Engineer: What is the target?

Analyst: It is a bacterial protein containing a DUF985 domain. The site combines strands and loops near the start of its chain with a short helix and neighbouring loop near the end. Every structure and outcome here is computed, and none comes from a binding measurement.

Engineer: The target sequence is MRTAEFWIGRLGLERHPEGGWYRETYRSEGSYGFNGNSPFGSPRSYATSIFYLLEHGDRSRLHRIRSDEQWYFHAGSPLDVHCFPETGDPSLFTLGDDPNAGQVLHSWVSAGHWFGASLSEQADAPGTYALVSCVVAPGFDFRDLTFADPAALTAQFPAHAQIIEKLS

The starting binder, an 81-residue minibinder, is SRRDELEAEFDAVDARWHEIVRQLRELRAAGRGRDNDDLRRALRALYLAAFEEMIALARAIEEAQEEDNRRRRRRRRRRRR

The predicted pose of the binder on its target:
Amino acid sequence: MRTAEFWIGRLGLERHPEGGWYRETYRSEGSYGFNGNSPFGSPRSYATSIFYLLEHGDRSRLHRIRSDEQWYFHAGSPLDVHCFPETGDPSLFTLGDDPNAGQVLHSWVSAGHWFGASLSEQADAPGTYALVSCVVAPGFDFRDLTFADPAALTAQFPAHAQIIEKLS
Amino acid sequence: SRRDELEAEFDAVDARWHEIVRQLRELRAAGRGRDNDDLRRALRALYLAAFEEMIALARAIEEAQEEDNRRRRRRRRRRRR
Repeated sequence: MRTAEFWIGRLGLERHPEGGWYRETYRSEGSYGFNGNSPFGSPRSYATSIFYLLEHGDRSRLHRIRSDEQWYFHAGSPLDVHCFPETGDPSLFTLGDDPNAGQVLHSWVSAGHWFGASLSEQADAPGTYALVSCVVAPGFDFRDLTFADPAALTAQFPAHAQIIEKLS
Repeated sequence: SRRDELEAEFDAVDARWHEIVRQLRELRAAGRGRDNDDLRRALRALYLAAFEEMIALARAIEEAQEEDNRRRRRRRRRRRR
């Protein structure tokens, strides 16, 4: 199995400010002409794609964006993605390559849902990592990114307080 | 307008973000060394600062848009009276 360091070097990944390693490898030259009357408020590329790598001790902080986000597993240990909708029950999918353990190669987070990620606990040990791709369409823009308020999210989902804290 | 000014500020920080990313990639290609490591550390500090600036501007733009939407709804209700 390749190490996290191998992928970080080979793929030219940079440390993400909120955790993990990433690189945007695709951004459409074309764009949707959204304006102030749309939920986006300004133009967005058709799609963007990144590589994203989380190591032991990393997490993706709970956040949301205004587009659906597709997640694709490439290598490493299983990765849990926790989803908190505005209404209804929280959910979880685990990216990985073992379908007998309920792992999937691909899933997604719907626009406007809060989500965060960390290595699956039973596979999270020093030296482990998960390498994925994340595709966003309409394309990623920092205007759309909001980090969750942990206290507010815990008040809405008190039974999930522990995982909300971990991903905050 | 206030929103137009915020959008221009956001575009400037976004351009600075992408330039920092480009420089970090070039520095990786140039290899390791104490001077390169010091420059990389400085660039990463600017990277984090630009990230936080964009998040703050994104929230300010959102607030400006919501205020404009409230003003439109109030004007429509007055015309229907």

How do they meet?

Analyst: Two binder helices lie across the site. The binder's F10, W17, F51, M54 and I55 cover a nonpolar patch that includes the target's P17, F142, L145 and F147. On either side are salt bridges, from the binder's E7 and D11 to the target's R143, and from its R28 and R44 to the target's E14. Each candidate is compared with the reference, the best design so far.

Engineer: What happens with R3K in the binder's first helix, plus M54K and I55S in the second?

Analyst: That candidate ranks far lower, with no reliable placement on the target. In the reference, R3 hydrogen-bonds to the backbone of target G41, while M54 and I55 rest against target F142 and L145. A charge and a small polar group probably suit that greasy surface poorly.

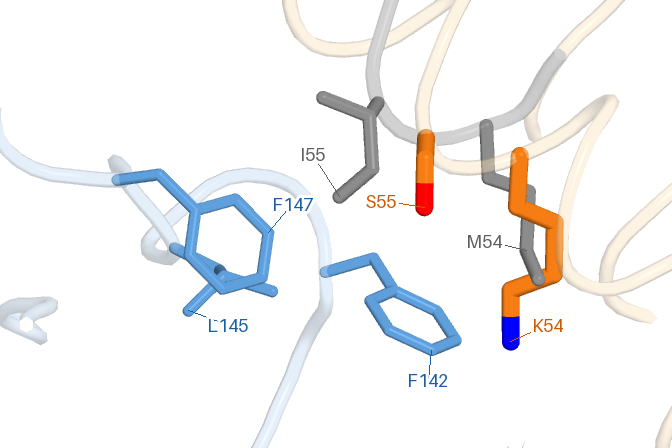
Binder substitutions I55S and M54K beside target F142, L145 and F147, with old side chains gray, new ones orange and target residues blue. The close-ups each come from a single predicted structure, whose polar contacts are dashed; some don't hold up in repeat predictions, and the text doesn't count them.

Engineer: And E7Q and W17Y in the first helix, with A64V in the second?

Analyst: This comes out far behind in the prediction, and its position is uncertain. Glutamine lacks the charge that pairs E7 with target R143, and tyrosine is smaller than the tryptophan covering target P17 and F142. A64 has no steady contact to lose. The substitutions' separate effects are unknown.

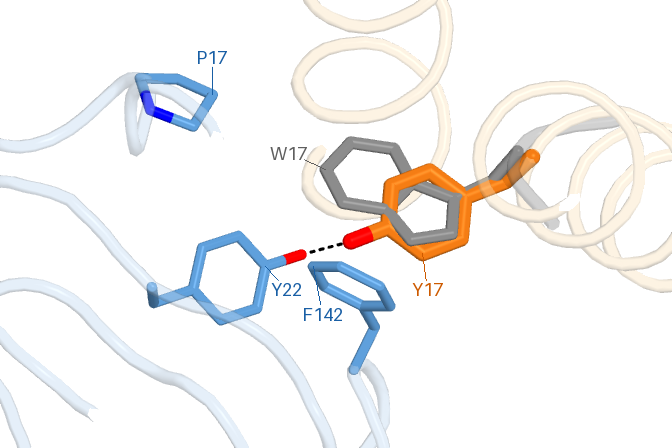
Binder W17Y with target P17, Y22 and F142.

Engineer: What about replacing an arginine in each helix, with R28L and R59E?

Analyst: The pair ranks much lower. L28 still touches target G12 but gives up arginine's salt bridge to E14 and hydrogen bond to the L13 backbone. R59 hydrogen-bonds to target T146 and the backbone of R143 and L145, whereas E59 makes no lasting contact. Neither replacement can donate side-chain hydrogen bonds, which may explain the drop.

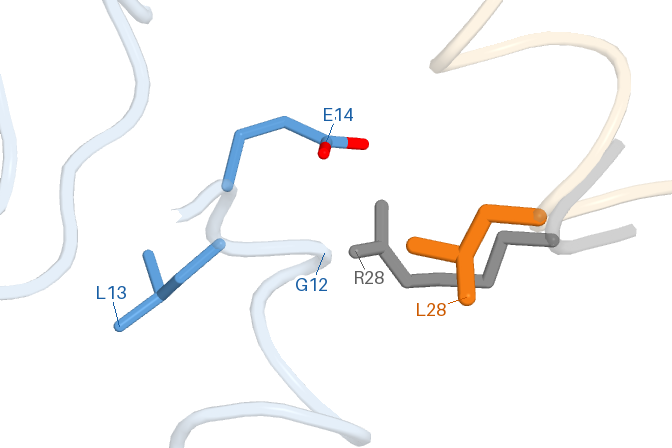
Binder R28L near target G12, L13 and E14.

Engineer: How do V21M and M54L fare?

Analyst: They rank about level with the reference, which stays. Methionine reaches target E14 and Y22, where valine has no steady contact, and leucine takes over against target F142. Binder R59 loses its hydrogen bond to the L145 backbone, so small gains and losses may cancel.

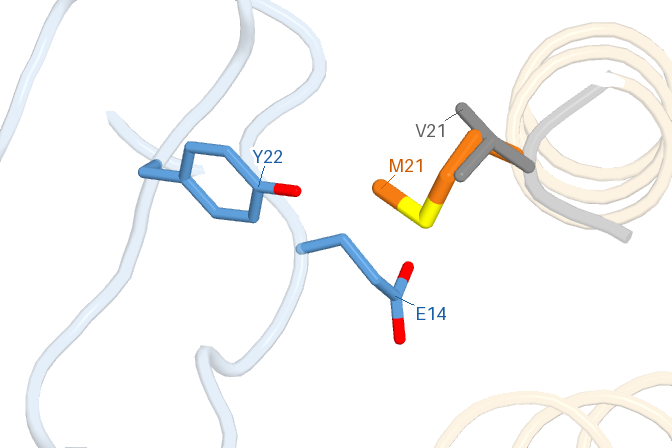
Binder V21M alongside target E14 and Y22.

Engineer: Suppose the second helix takes Y47Q and Q65M.

Analyst: The candidate comes out ahead in the prediction and becomes the reference, with both carried forward. Q47 stays against target P17 without tyrosine's hydrogen bond to the R15 backbone, which binder R44 now makes. Binder F51 also reaches target H16. M65 gives up glutamine's bond to the G36 backbone and only brushes the target loop from S38 to G41. The smaller residue at 47 may let its neighbours settle closer, but neither substitution is isolated.

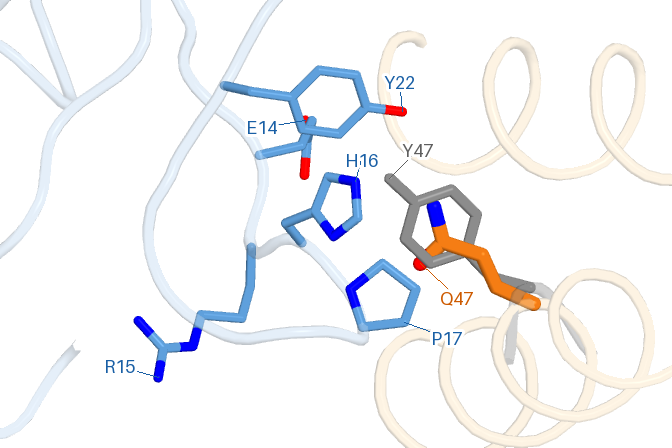
Binder Y47Q among target E14, R15, H16, P17 and Y22.

Engineer: On that background, what do W17Y, V21M and M54L do?

Analyst: Together they rank higher, and all three enter the new reference. Y17 preserves tryptophan's contacts with target P17 and F142 and adds a hydrogen bond to Y22. M21 lies against target E14 and Y22, L54 still covers F142, and binder Q47 now bonds to the R15 backbone.

The hydroxyl of Y17 is a plausible contributor, since the other two substitutions were neutral earlier, but the background has changed too. Tyrosine is evidently acceptable here, despite its presence in an earlier losing candidate.

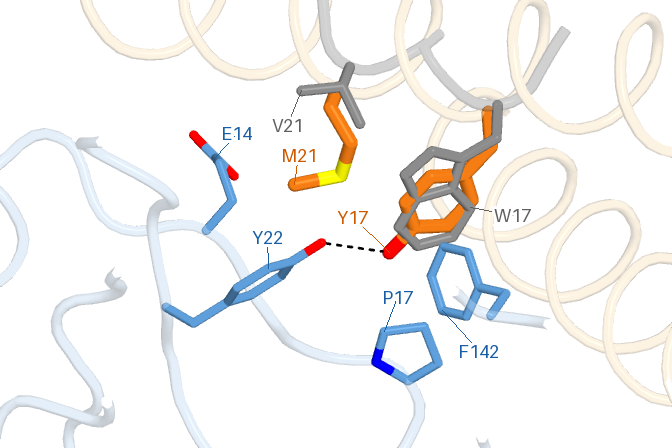
Binder W17Y and V21M with target E14, P17, Y22 and F142.

Engineer: Where do F51V and E62A, both in the second helix, leave the design?

Analyst: Far behind in the prediction. F51 spans target P17, F142, L145 and F147, while valine reaches only P17 and F142. Alanine removes the salt bridge from binder position 62 to target R66. A hollow in the nonpolar centre and the lost charge pair could both contribute.

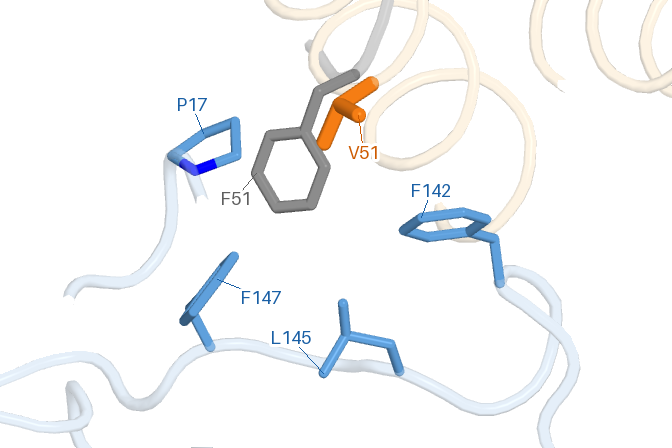
Binder F51V facing target P17, F142, L145 and F147.

Engineer: Consider D14S, L54I and R59A.

Analyst: That combination ranks lower. The binder's D14 only grazes target F142, so serine forfeits little contact, and I54 still meets F142 as leucine does. A59 loses arginine's hydrogen bonds around target R143, L145 and T146. These may be worth more than the relief of removing a positive charge near target R66.

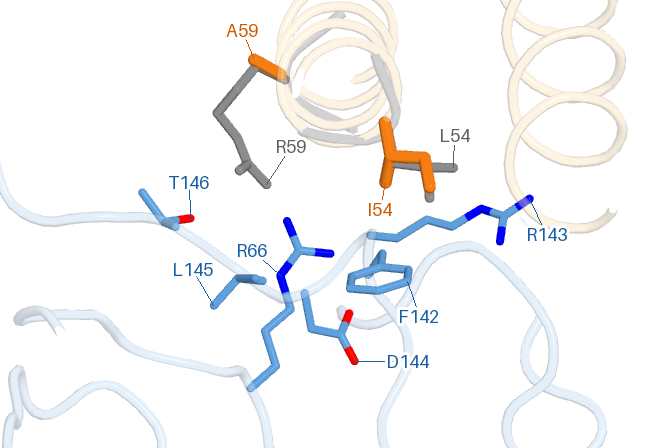
Binder R59A and L54I with target R66, F142, R143, D144, L145 and T146.

Engineer: What about L48Y, A58Q and M65L along the second helix?

Analyst: They come out behind in the prediction. Y48 leans on target P17 more than leucine does, and Q58 adds a hydrogen bond to the R143 backbone, but L65 loses methionine's contact with G41. Binder R3 and L24 also lose target G41 and E14, respectively. The larger side chains may shift the binder, gaining locally at the expense of distant contacts.

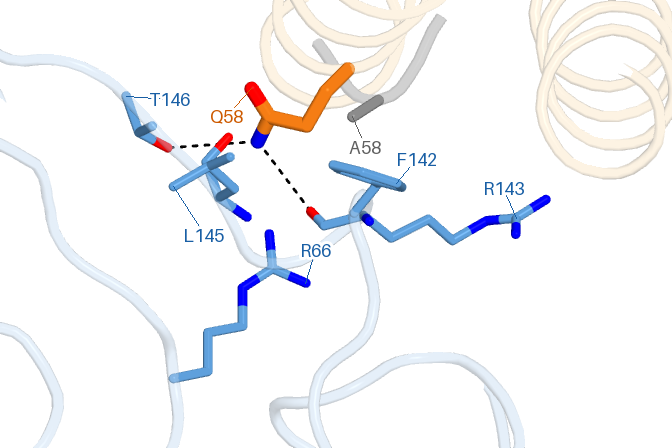
Binder A58Q near target R66, F142, R143, L145 and T146.

Engineer: And E7L, D11N and L24H along the first helix?

Analyst: The ranking falls sharply, and no dependable binding arrangement emerges. Both acids that pair with target R143 become neutral, and histidine replaces the leucine resting on target E14. Leaving R143 without its charged partners is a likely cause, though H24 may contribute.

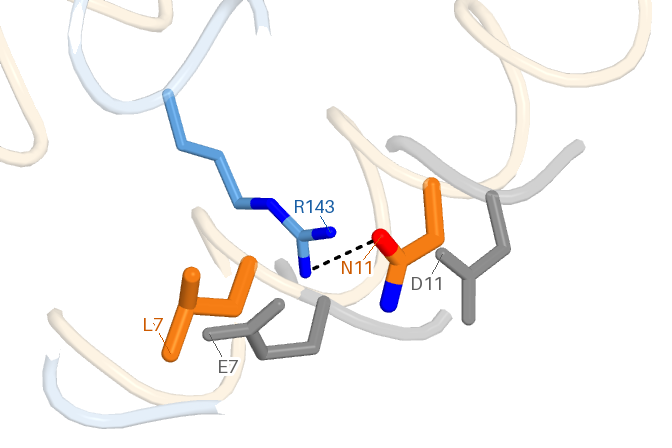
Binder E7L and D11N beside target R143.

Engineer: How does a candidate with D11I, L54Q and I55V compare?

Analyst: It ranks far lower. I11 merely skims target R143, with the salt bridge gone. Q54 still touches target F142 but puts a polar amide where leucine offers hydrocarbon. The shorter V55 keeps target F147 and loses L145. Both the charge pairing and the nonpolar cover look poorer.

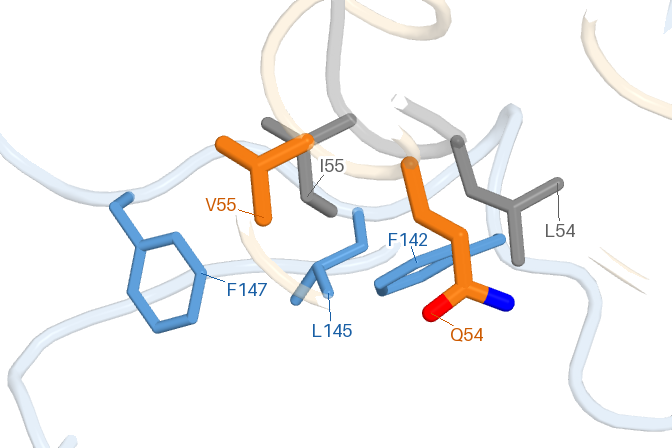
Binder I55V and L54Q against target F142, L145 and F147.

Engineer: What follows from R3A and D14G in the first helix?

Analyst: The design comes out behind in the prediction. Alanine cannot make R3's hydrogen bond to the target G41 backbone. At binder position 14, glycine gives up only a faint contact with target F142, but it tends to destabilize helices, so either substitution could be responsible.

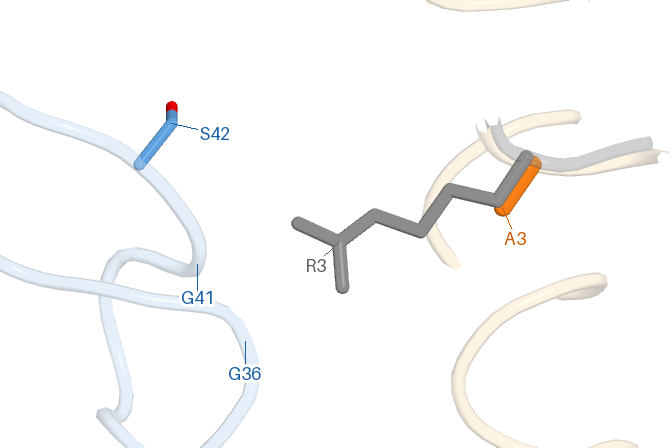
Binder R3A near target G36, G41 and S42.

Engineer: What if both charges are kept, as in R25K and E62D?

Analyst: The ranking is essentially unchanged, and the reference stays. K25 avoids arginine's close approach to the like-charged target R23, D62 maintains the salt bridge to target R66, and binder R28 gains a hydrogen bond to the G12 backbone. The shorter acid seems adequate, while easing the repulsion brings no evident net benefit.

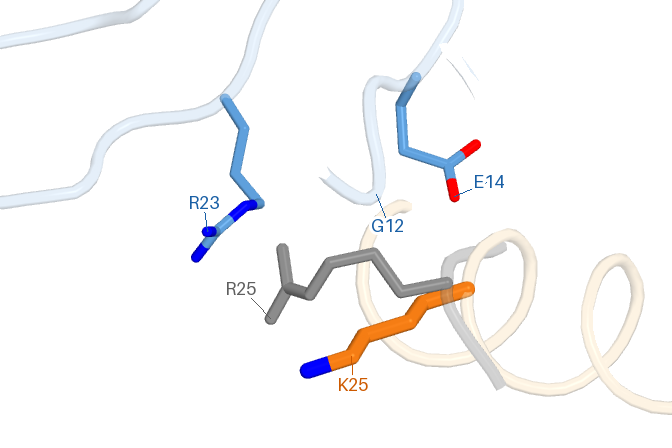
Binder R25K with target G12, E14 and R23.

Engineer: How about F10L and Y17K in the first helix?

Analyst: These come out well behind in the prediction, with the binder's placement left in doubt. In the reference, F10 lies against target F142 and R143, and Y17 covers P17 and F142 while bonding to Y22. Removing both rings and introducing a charge probably leaves the F142 patch poorly matched.

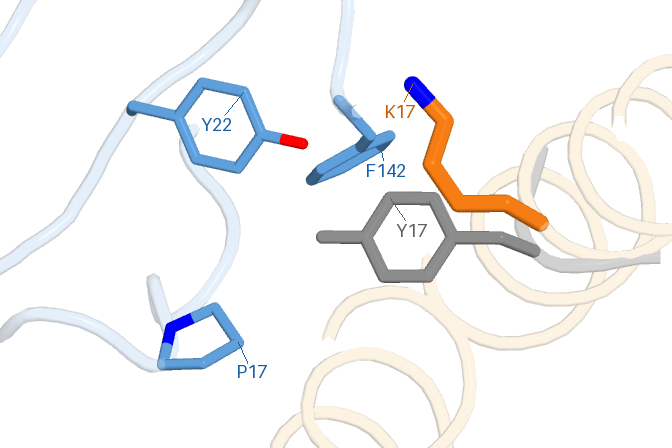
Binder Y17K near target P17, Y22 and F142.

Engineer: And E7D paired with L54Y?

Analyst: That ranks lower. D7 retains the salt bridge to target R143, and Y54 still contacts F142. Elsewhere, binder R3 gains target G36 and binder I61 reaches R143, but binder E62 loses its bridge to R66. A shorter acid or a bulkier ring may shift the helices, although the contacts do not clearly explain the decline.

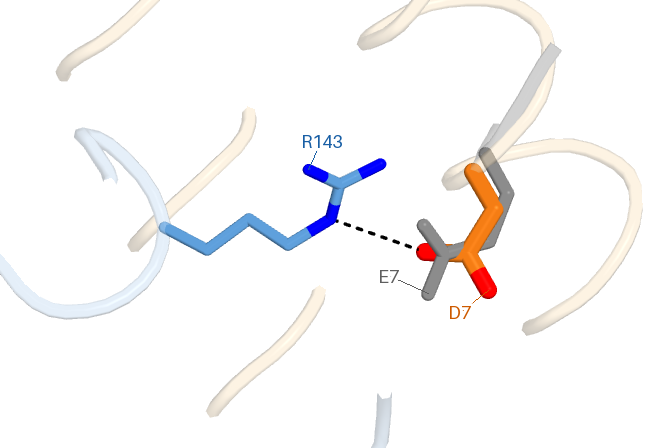
Binder E7D beside target R143.

Engineer: What is the result of D11Q, D14L and A58R?

Analyst: A much lower ranking. L14 gains a fuller contact with target F142, but Q11 loses the salt bridge and hardly reaches R143. R58 bonds to the R143 backbone while bringing positive charge near target R66, and binder F51 loses L145. Removing acids and adding arginine probably works against this positively charged region.

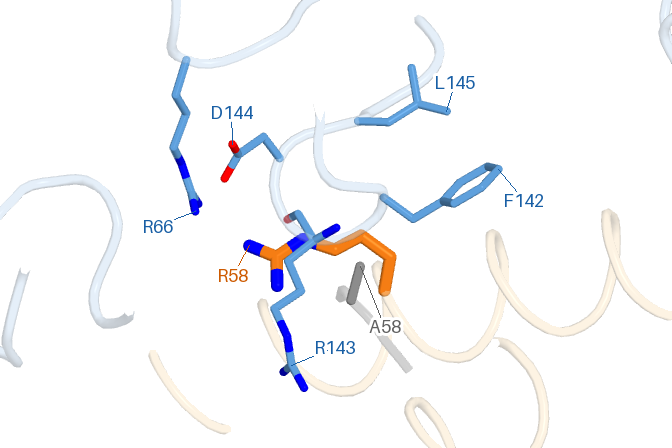
Binder A58R among target R66, F142, R143, D144 and L145.

Engineer: How do R44S and A58V in the second helix turn out?

Analyst: They fall far behind in the prediction. Serine loses R44's salt bridge to target E14. V58 touches target R143 as alanine does, but it is bulkier and less suited to a helix. Binder R3 and M65 both lose target G41, suggesting that the binder sits differently.

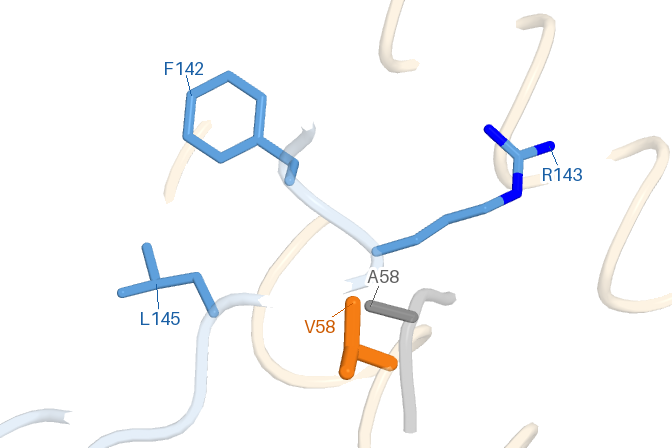
Binder A58V with target F142, R143 and L145.

Engineer: What about L48F, A58F and E62A in that same helix?

Analyst: This candidate ranks far lower and has no trustworthy position on the target. Large rings replace a leucine at the edge of target P17 and an alanine tucked against R143, while the acid paired with R66 disappears. Crowding and the lost charge are both possible causes.

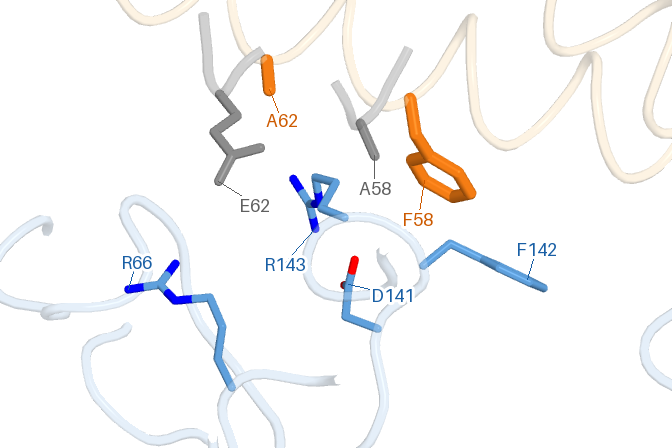
Binder A58F and E62A near target R66, D141, F142 and R143.

Engineer: Which design is best overall?

Analyst: The one carrying W17Y, V21M, Y47Q, M54L and Q65M. It ranks higher than the start and has a confidently predicted interface. Its sequence is SRRDELEAEFDAVDARYHEIMRQLRELRAAGRGRDNDDLRRALRALQLAAFEELIALARAIEEAMEEDNRRRRRRRRRRRR

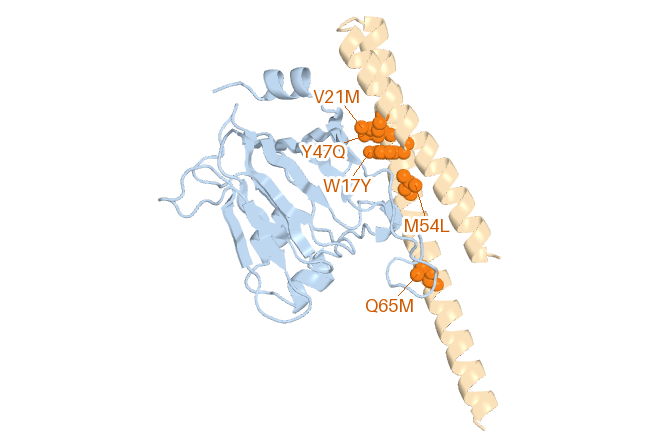
The whole final complex, with the target pale blue, the binder pale orange and side chains that differ from the start as orange spheres.

Engineer: So what does this target want from a binder?

Analyst: Substitutions come in groups, so individual preferences are inferences. The predictions favor a nonpolar centre over target P17, F142, L145 and F147, with aromatic rings at binder positions 10, 17 and 51, leucine or methionine at 54, and isoleucine at 55. Tyrosine at 17 also bonds to target Y22, and the best design combines it with methionine at 21 and 65 and glutamine at 47.

Around that centre, they favor acids at binder positions 7 and 11 for target R143, and either acid at 62 for R66. Arginines suit binder positions 28 and 44 opposite target E14, and 3 and 59 for backbone hydrogen bonds.

They disfavor removing those charged partners, shrinking the central side chains, or putting polar groups at 54 and 55. Binder position 58 appears best left as alanine, since every candidate that enlarges it ranks lower, even when it gains a hydrogen bond.